Scientist: The target is maleylacetoacetate isomerase, a zeta-class glutathione S-transferase from Gammaproteobacteria, and the site is a largely helical patch near its C-terminus.

The target sequence is MASMILYSYSKSSSAFRVRIALNLKSIAYDIHAVNLLPDNTGGQAENWHEDYLSINPQGLVPALSVDEQIISQSSAIMEYLQEVYPETPLLPENTLQRAYVRSLVQIISCDIQPLNNLRVLDYLKTQFNCNKTQIDQWYSQWISEGLTAFEKQLNTHSHQKGFCAGDNPGLADAFLIPQLYNARRYQCDISHLKQCTFIEKNCLTIRAFQDALPENQADYIT

The starting minibinder is HRDDRDDPLEDYDIEELIPILEELNEDRREAREDGDDDGDEELDKRADEVLDLILAKRKEEREER

Colleague: Two binder helices face the target's stretch from Lys194 to Asn216, which mixes charged and polar side chains with Phe198, Leu204 and Leu213. Every structure and binding effect here is computed rather than measured.

Scientist: What about lysine in place of the binder's Arg58, which lies against the target's Arg207 and hydrogen-bonds to Gln210?

Colleague: Predicted affinity is lower. Lysine still touches Gln210 but loses the hydrogen bond and the Arg207 contact, which may explain the drop.

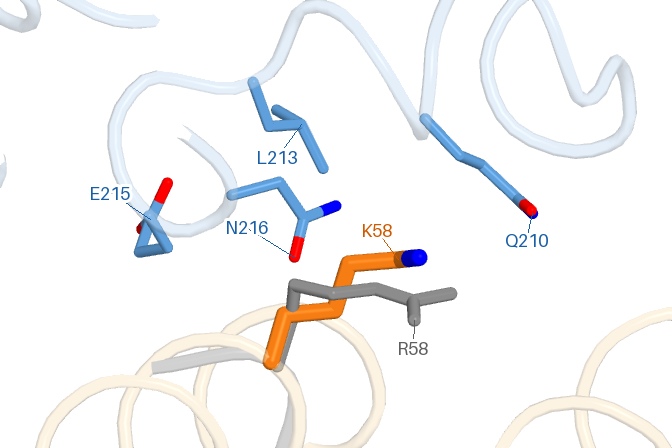
Lysine in place of Arg58 near Gln210 and Asn216, with the old side chain gray, the new one orange and target residues blue. The close-ups each come from a single predicted structure, whose polar contacts are dashed; a bond that most other predictions lack is treated as absent in the text.

Scientist: Binder Arg28 hydrogen-bonds to Thr197, and Leu55 rests on Gln210 and Leu213. Suppose we put aspartate in place of Arg28 and valine in place of Leu55?

Colleague: Predicted affinity is far lower, with no reliable binding arrangement. Both replacements are shorter and may not reach their partners.

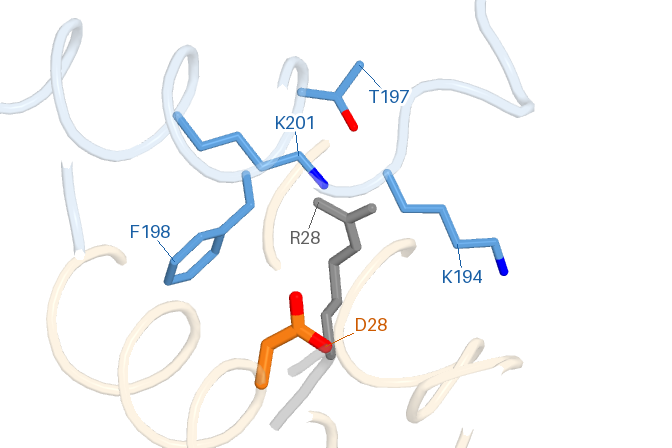
Aspartate in place of Arg28, near target Thr197 and Lys201.

Scientist: And tyrosine in place of binder Arg29, which leans on Phe198?

Colleague: That variant has lower predicted affinity. Tyrosine also meets Phe198, but the binder's Arg28 loses Thr197 and its Leu55 loses Leu213, so the ring may shift the fit.

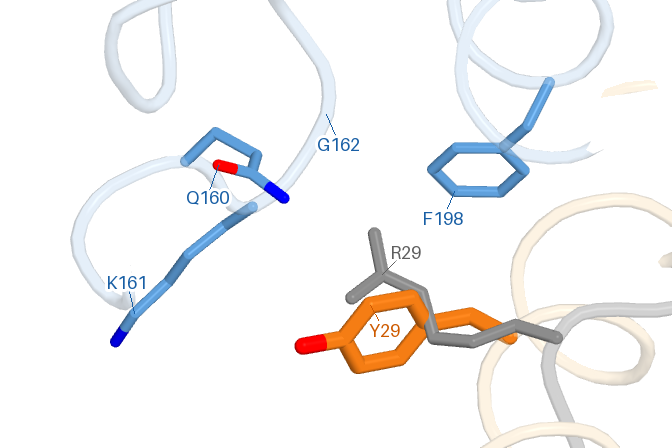
Tyrosine in place of Arg29, beside target Phe198 and Gln160.

Scientist: Binder Leu21 touches Thr205, and Asp48 forms a salt bridge with Lys201. How about arginine in place of Leu21 and threonine in place of Asp48?

Colleague: Predicted affinity is much lower, and the placement is uncertain. A charge at a nonpolar contact could be responsible, as could the change beside Lys201.

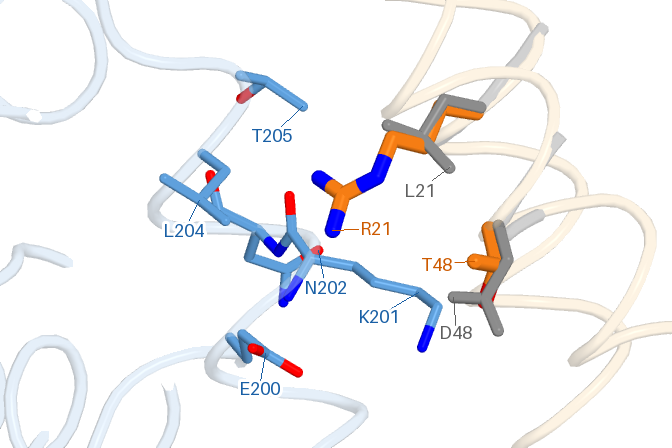
Arginine in place of Leu21 and threonine in place of Asp48, overlaid on the earlier pose near target Thr205 and Lys201.

Scientist: Binder Asn25 nestles against Phe198 and Lys201, hydrogen-bonding to Asn202 and the Phe198 backbone. What does tyrosine in place of Asn25 do?

Colleague: It leaves predicted affinity far lower, without a dependable complex. The ring probably cannot reproduce the small amide's fit and hydrogen bonds.

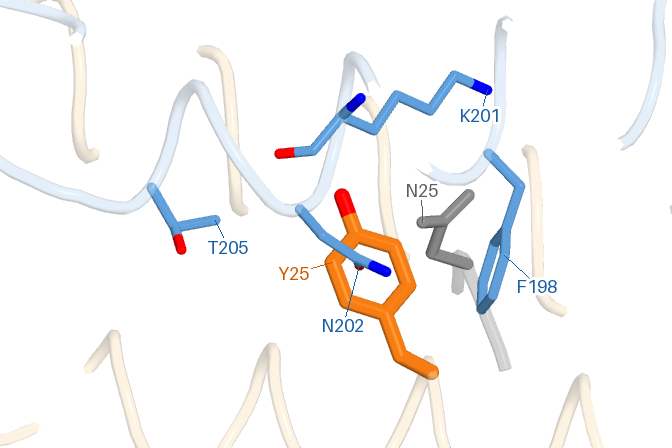
Tyrosine in place of Asn25, near target Phe198 and Asn202.

Scientist: Then glycine in place of Asn25, with aspartate in place of Glu26, which only grazes Phe198?

Colleague: Again predicted affinity is far lower and the pose unresolved. Glycine removes the amide and tends to loosen helices, though the aspartate may contribute.

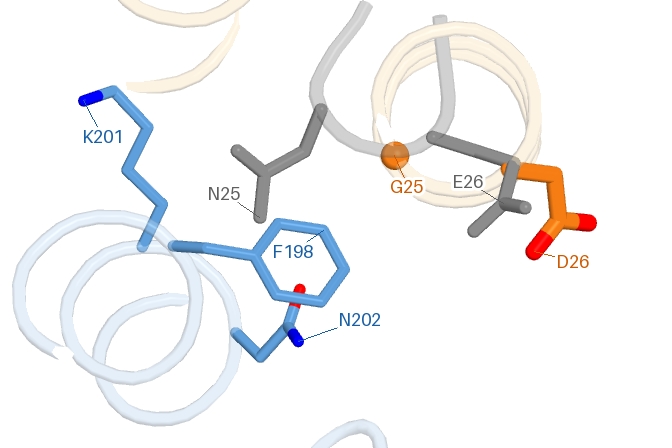
Glycine in place of Asn25 and aspartate in place of Glu26, near target Phe198 and Asn202.

Scientist: Binder Arg58 sits near the similarly charged Arg207. What about aspartate in place of Arg58?

Colleague: Predicted affinity is lower. A salt bridge to Arg207 forms, but the binder loses its bonds from Asn25 to the Phe198 backbone, Arg28 to Thr197 and Asp40 to Lys194. Those losses may outweigh the local gain.

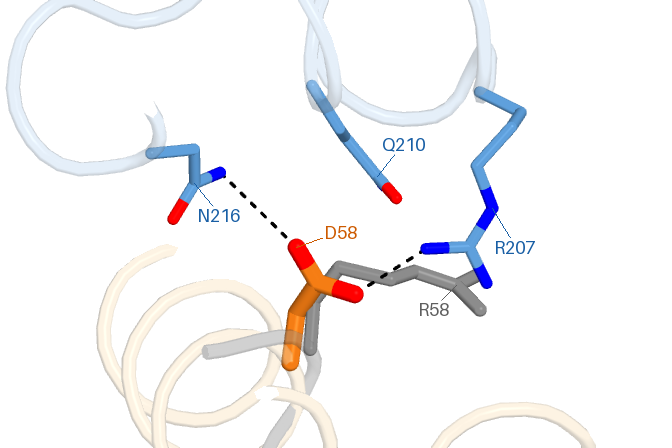
Aspartate in place of Arg58, with target Arg207 and Gln210.

Scientist: Take tryptophan in place of Leu21, at Thr205, and aspartate in place of Asn25, at Phe198 and Asn202.

Colleague: The pair gives much lower predicted affinity and no trustworthy pose. Tryptophan may crowd the surface, and aspartate lacks asparagine's side-chain hydrogen-bond donor. Either could matter.

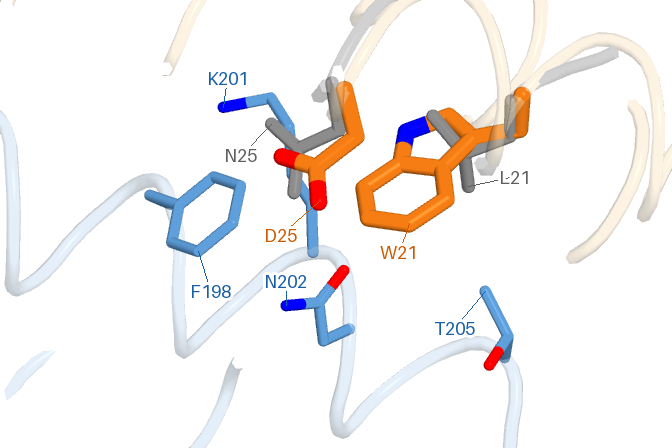
Tryptophan in place of Leu21 and aspartate in place of Asn25, overlaid on the earlier pose near target Thr205 and Asn202.

Scientist: Binder Ile18 also contacts Thr205. And histidine in place of Ile18?

Colleague: Predicted affinity is far lower, with the binder's position in doubt. A polar ring is probably a poor substitute for aliphatic packing here.

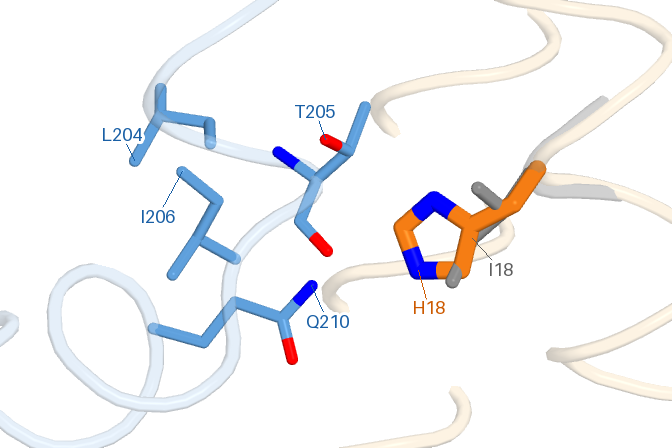
Histidine in place of Ile18, overlaid on the earlier pose near target Thr205.

Scientist: What about asparagine in place of Asp48, a salt-bridge partner of Lys201, and leucine in place of Ile54, which just brushes Gln210?

Colleague: Predicted affinity is higher, making this the best design so far. Asn48 hydrogen-bonds to Lys201, Leu54 lightly touches Leu204 and Gln210, and binder Arg29 gains a hydrogen bond to the target's Gln160. A neutral partner seems sufficient at 48, but neither substitution can be credited alone.

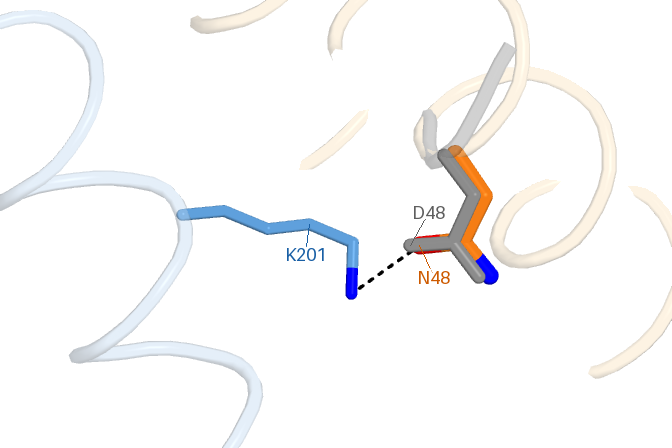
Asparagine in place of Asp48, beside target Lys201.

Scientist: In that design, Arg58 bonds to Gln210, and Arg62 to Asp211 and the Asn216 backbone. Suppose we put isoleucine in place of Arg58 and alanine in place of Arg62?

Colleague: Predicted affinity is about the same, so neither is kept. Ile58 touches Gln210 and Ala62 touches Asn216. Relief from repulsion by Arg207 may offset the lost bonds, so these arginines appear dispensable as a pair.

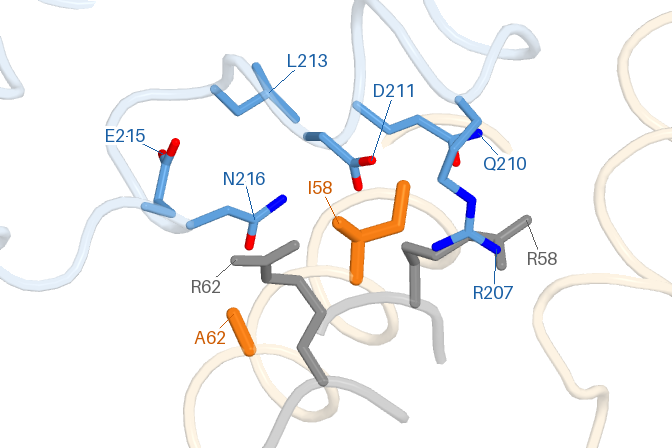
Isoleucine in place of Arg58 and alanine in place of Arg62, near target Arg207, Gln210 and Asn216.

Scientist: How about tryptophan in place of binder Arg32, which lies against Lys194?

Colleague: This variant has higher predicted affinity and becomes the best design so far. Trp32 contacts both Lys194 and Phe198. Its broad ring probably covers nonpolar surface while removing a positive charge beside the lysine.

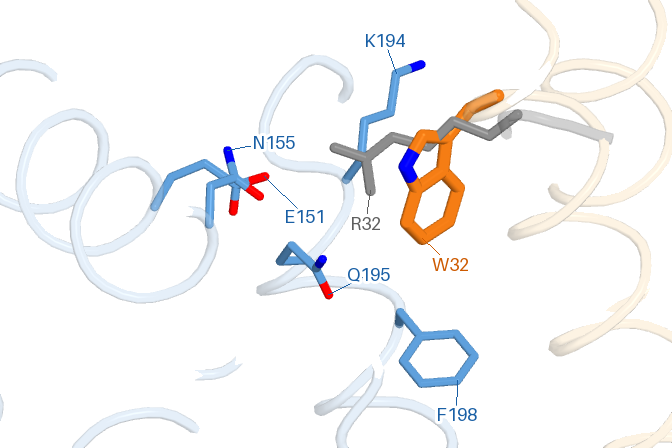
Tryptophan in place of Arg32, with target Lys194 and Phe198.

Scientist: Ile18 touches Thr205, while Arg29 now reaches the target's Gln160, Phe198 and the Lys161 backbone. What of alanine in place of Ile18 and histidine in place of Arg29?

Colleague: Predicted affinity is lower. Alanine hardly reaches Thr205. Histidine keeps Phe198 and bonds to Gln195 but lets go of Gln160 and Lys161, and binder Trp32 leaves Phe198. Both replacements may be too short.

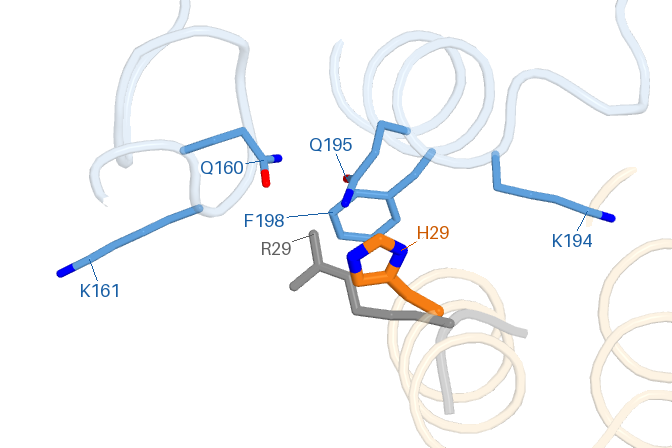
Histidine in place of Arg29, near target Gln160, Gln195 and Phe198.

Scientist: And glutamate in place of that same Arg29, with arginine in place of Asp40, which pairs with Lys194?

Colleague: Far lower predicted affinity results, with no convincing complex. Arg40 would face a like charge, and glutamate may miss Arg29's contacts, but the effects cannot be separated.

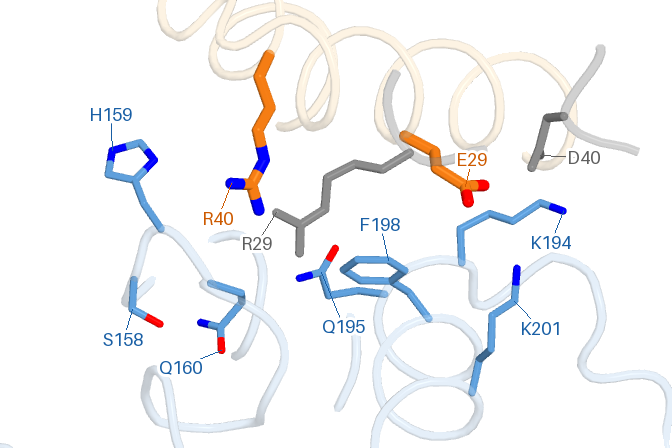
Glutamate in place of Arg29 and arginine in place of Asp40, near target Phe198 and Lys194.

Scientist: Arg28 hydrogen-bonds to Thr197, close to Lys194 and Lys201. What about lysine in place of Arg28?

Colleague: Predicted affinity is lower. Lysine only skims Lys194 and Thr197, and the hydrogen bond is gone. With the charge unchanged, arginine's reach and guanidinium group seem to be what count.

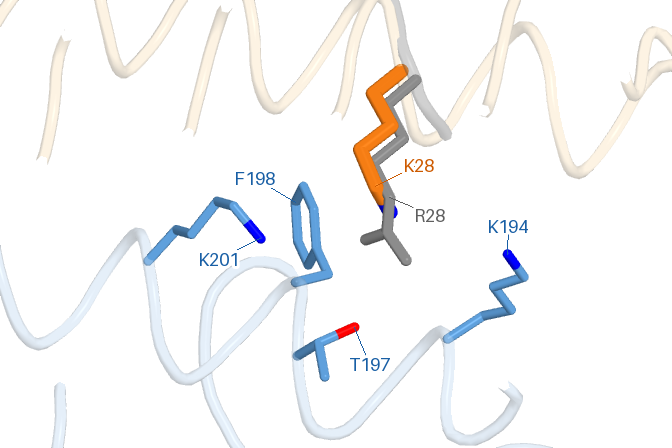
Lysine in place of Arg28, near target Lys194 and Thr197.

Scientist: Leu21 rests on Thr205, and Arg62 pairs with Asp211 and touches Asn216. How about isoleucine in place of Leu21 and leucine in place of Arg62?

Colleague: Predicted affinity is higher, and both join the best design so far. Ile21 keeps Thr205, and Leu62 lies against Asp211 and Asn216. The binder's Arg58 trades its Gln210 hydrogen bond for a salt bridge to Asp211, while its Leu51 gains Lys201 and its Leu54 settles on Gq210's side of the site. Closer packing may explain the gain, though either substitution could drive it.

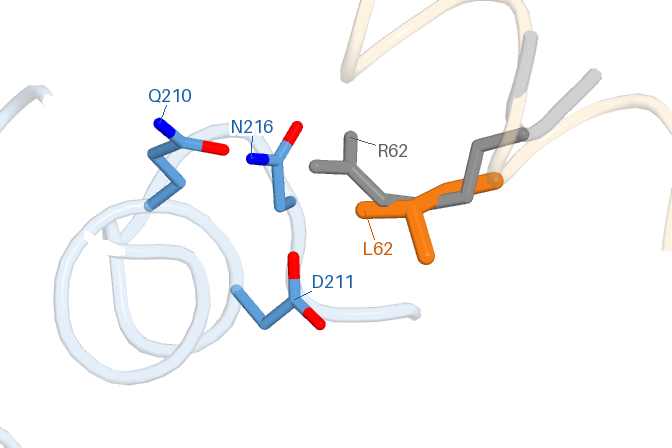
Leucine in place of Arg62, beside target Asp211 and Asn216.

Scientist: And asparagine in place of binder Leu51, which sits on Lys201 and Leu204?

Colleague: Predicted affinity is much lower, and no pose is credible. A polar amide probably suits neither Leu204 nor the lysine's hydrocarbon stem.

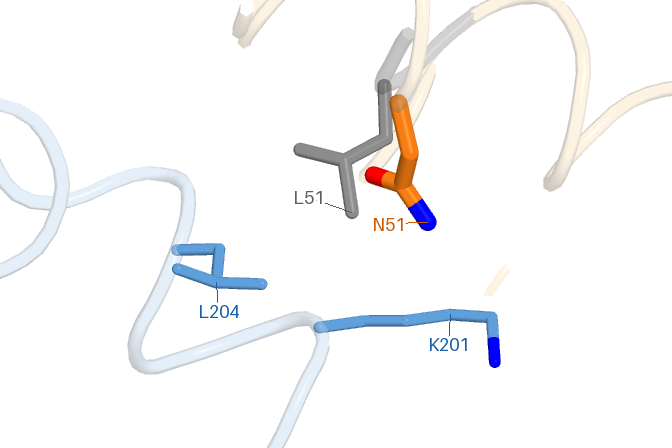
Asparagine in place of Leu51, overlaid on the earlier pose near target Lys201 and Leu204.

Scientist: What about lysine in place of Glu22, which scarcely meets Thr205, and methionine in place of Leu62, against Asp211 and Asn216?

Colleague: Predicted affinity is essentially unchanged, and neither is carried forward. Lys22 stays peripheral and Met62 makes leucine's contacts, suggesting both positions are tolerant.

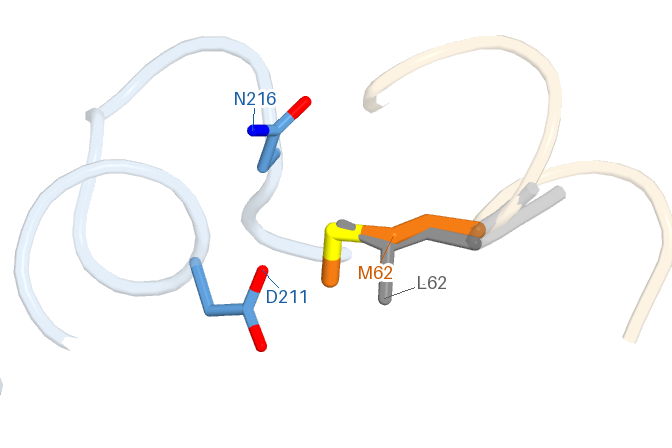
Methionine in place of Leu62, beside target Asp211 and Asn216.

Scientist: Which design is best overall?

Colleague: The one carrying Ile21, Trp32, Asn48, Leu54 and Leu62. Its predicted affinity is far higher than the starting design's, and its interface is modelled with confidence.

Its sequence is HRDDRDDPLEDYDIEELIPIIEELNEDRREAWEDGDDDGDEELDKRANEVLDLLLAKRKEELEER

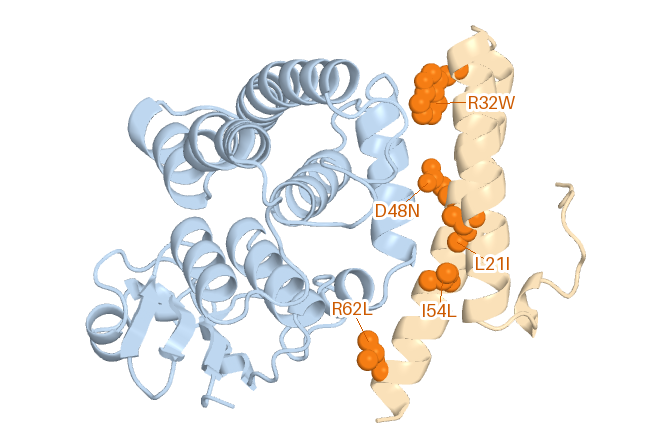
The final complex, with the target pale blue, the binder pale orange and side chains that differ from the start as orange spheres.

Scientist: So what does this target want from a binder?

Colleague: On the binder's first helix, the predictions favor aliphatic side chains at 18 and 21 against Thr205, asparagine at 25 for Asn202 and the Phe198 backbone, arginines at 28 and 29 for Thr197 and Phe198, and tryptophan at 32 across Lys194 and Phe198.

On the second, they favor leucine at 51 over Leu204. The best design also meets the target's lysines with Asp40, Asp44 and Asn48, and covers the Gln210 to Asn216 region with leucines at 54, 55 and 62, though none of these is tested alone. Position 62 accepts several side chains.

They disfavor replacing Asn25, putting polar groups at 18 or 51, and swapping arginine for lysine at 28 or 58. Bulky or charged residues at 21 are suspect too, and a new salt bridge, as with Asp58, may not repay contacts lost elsewhere.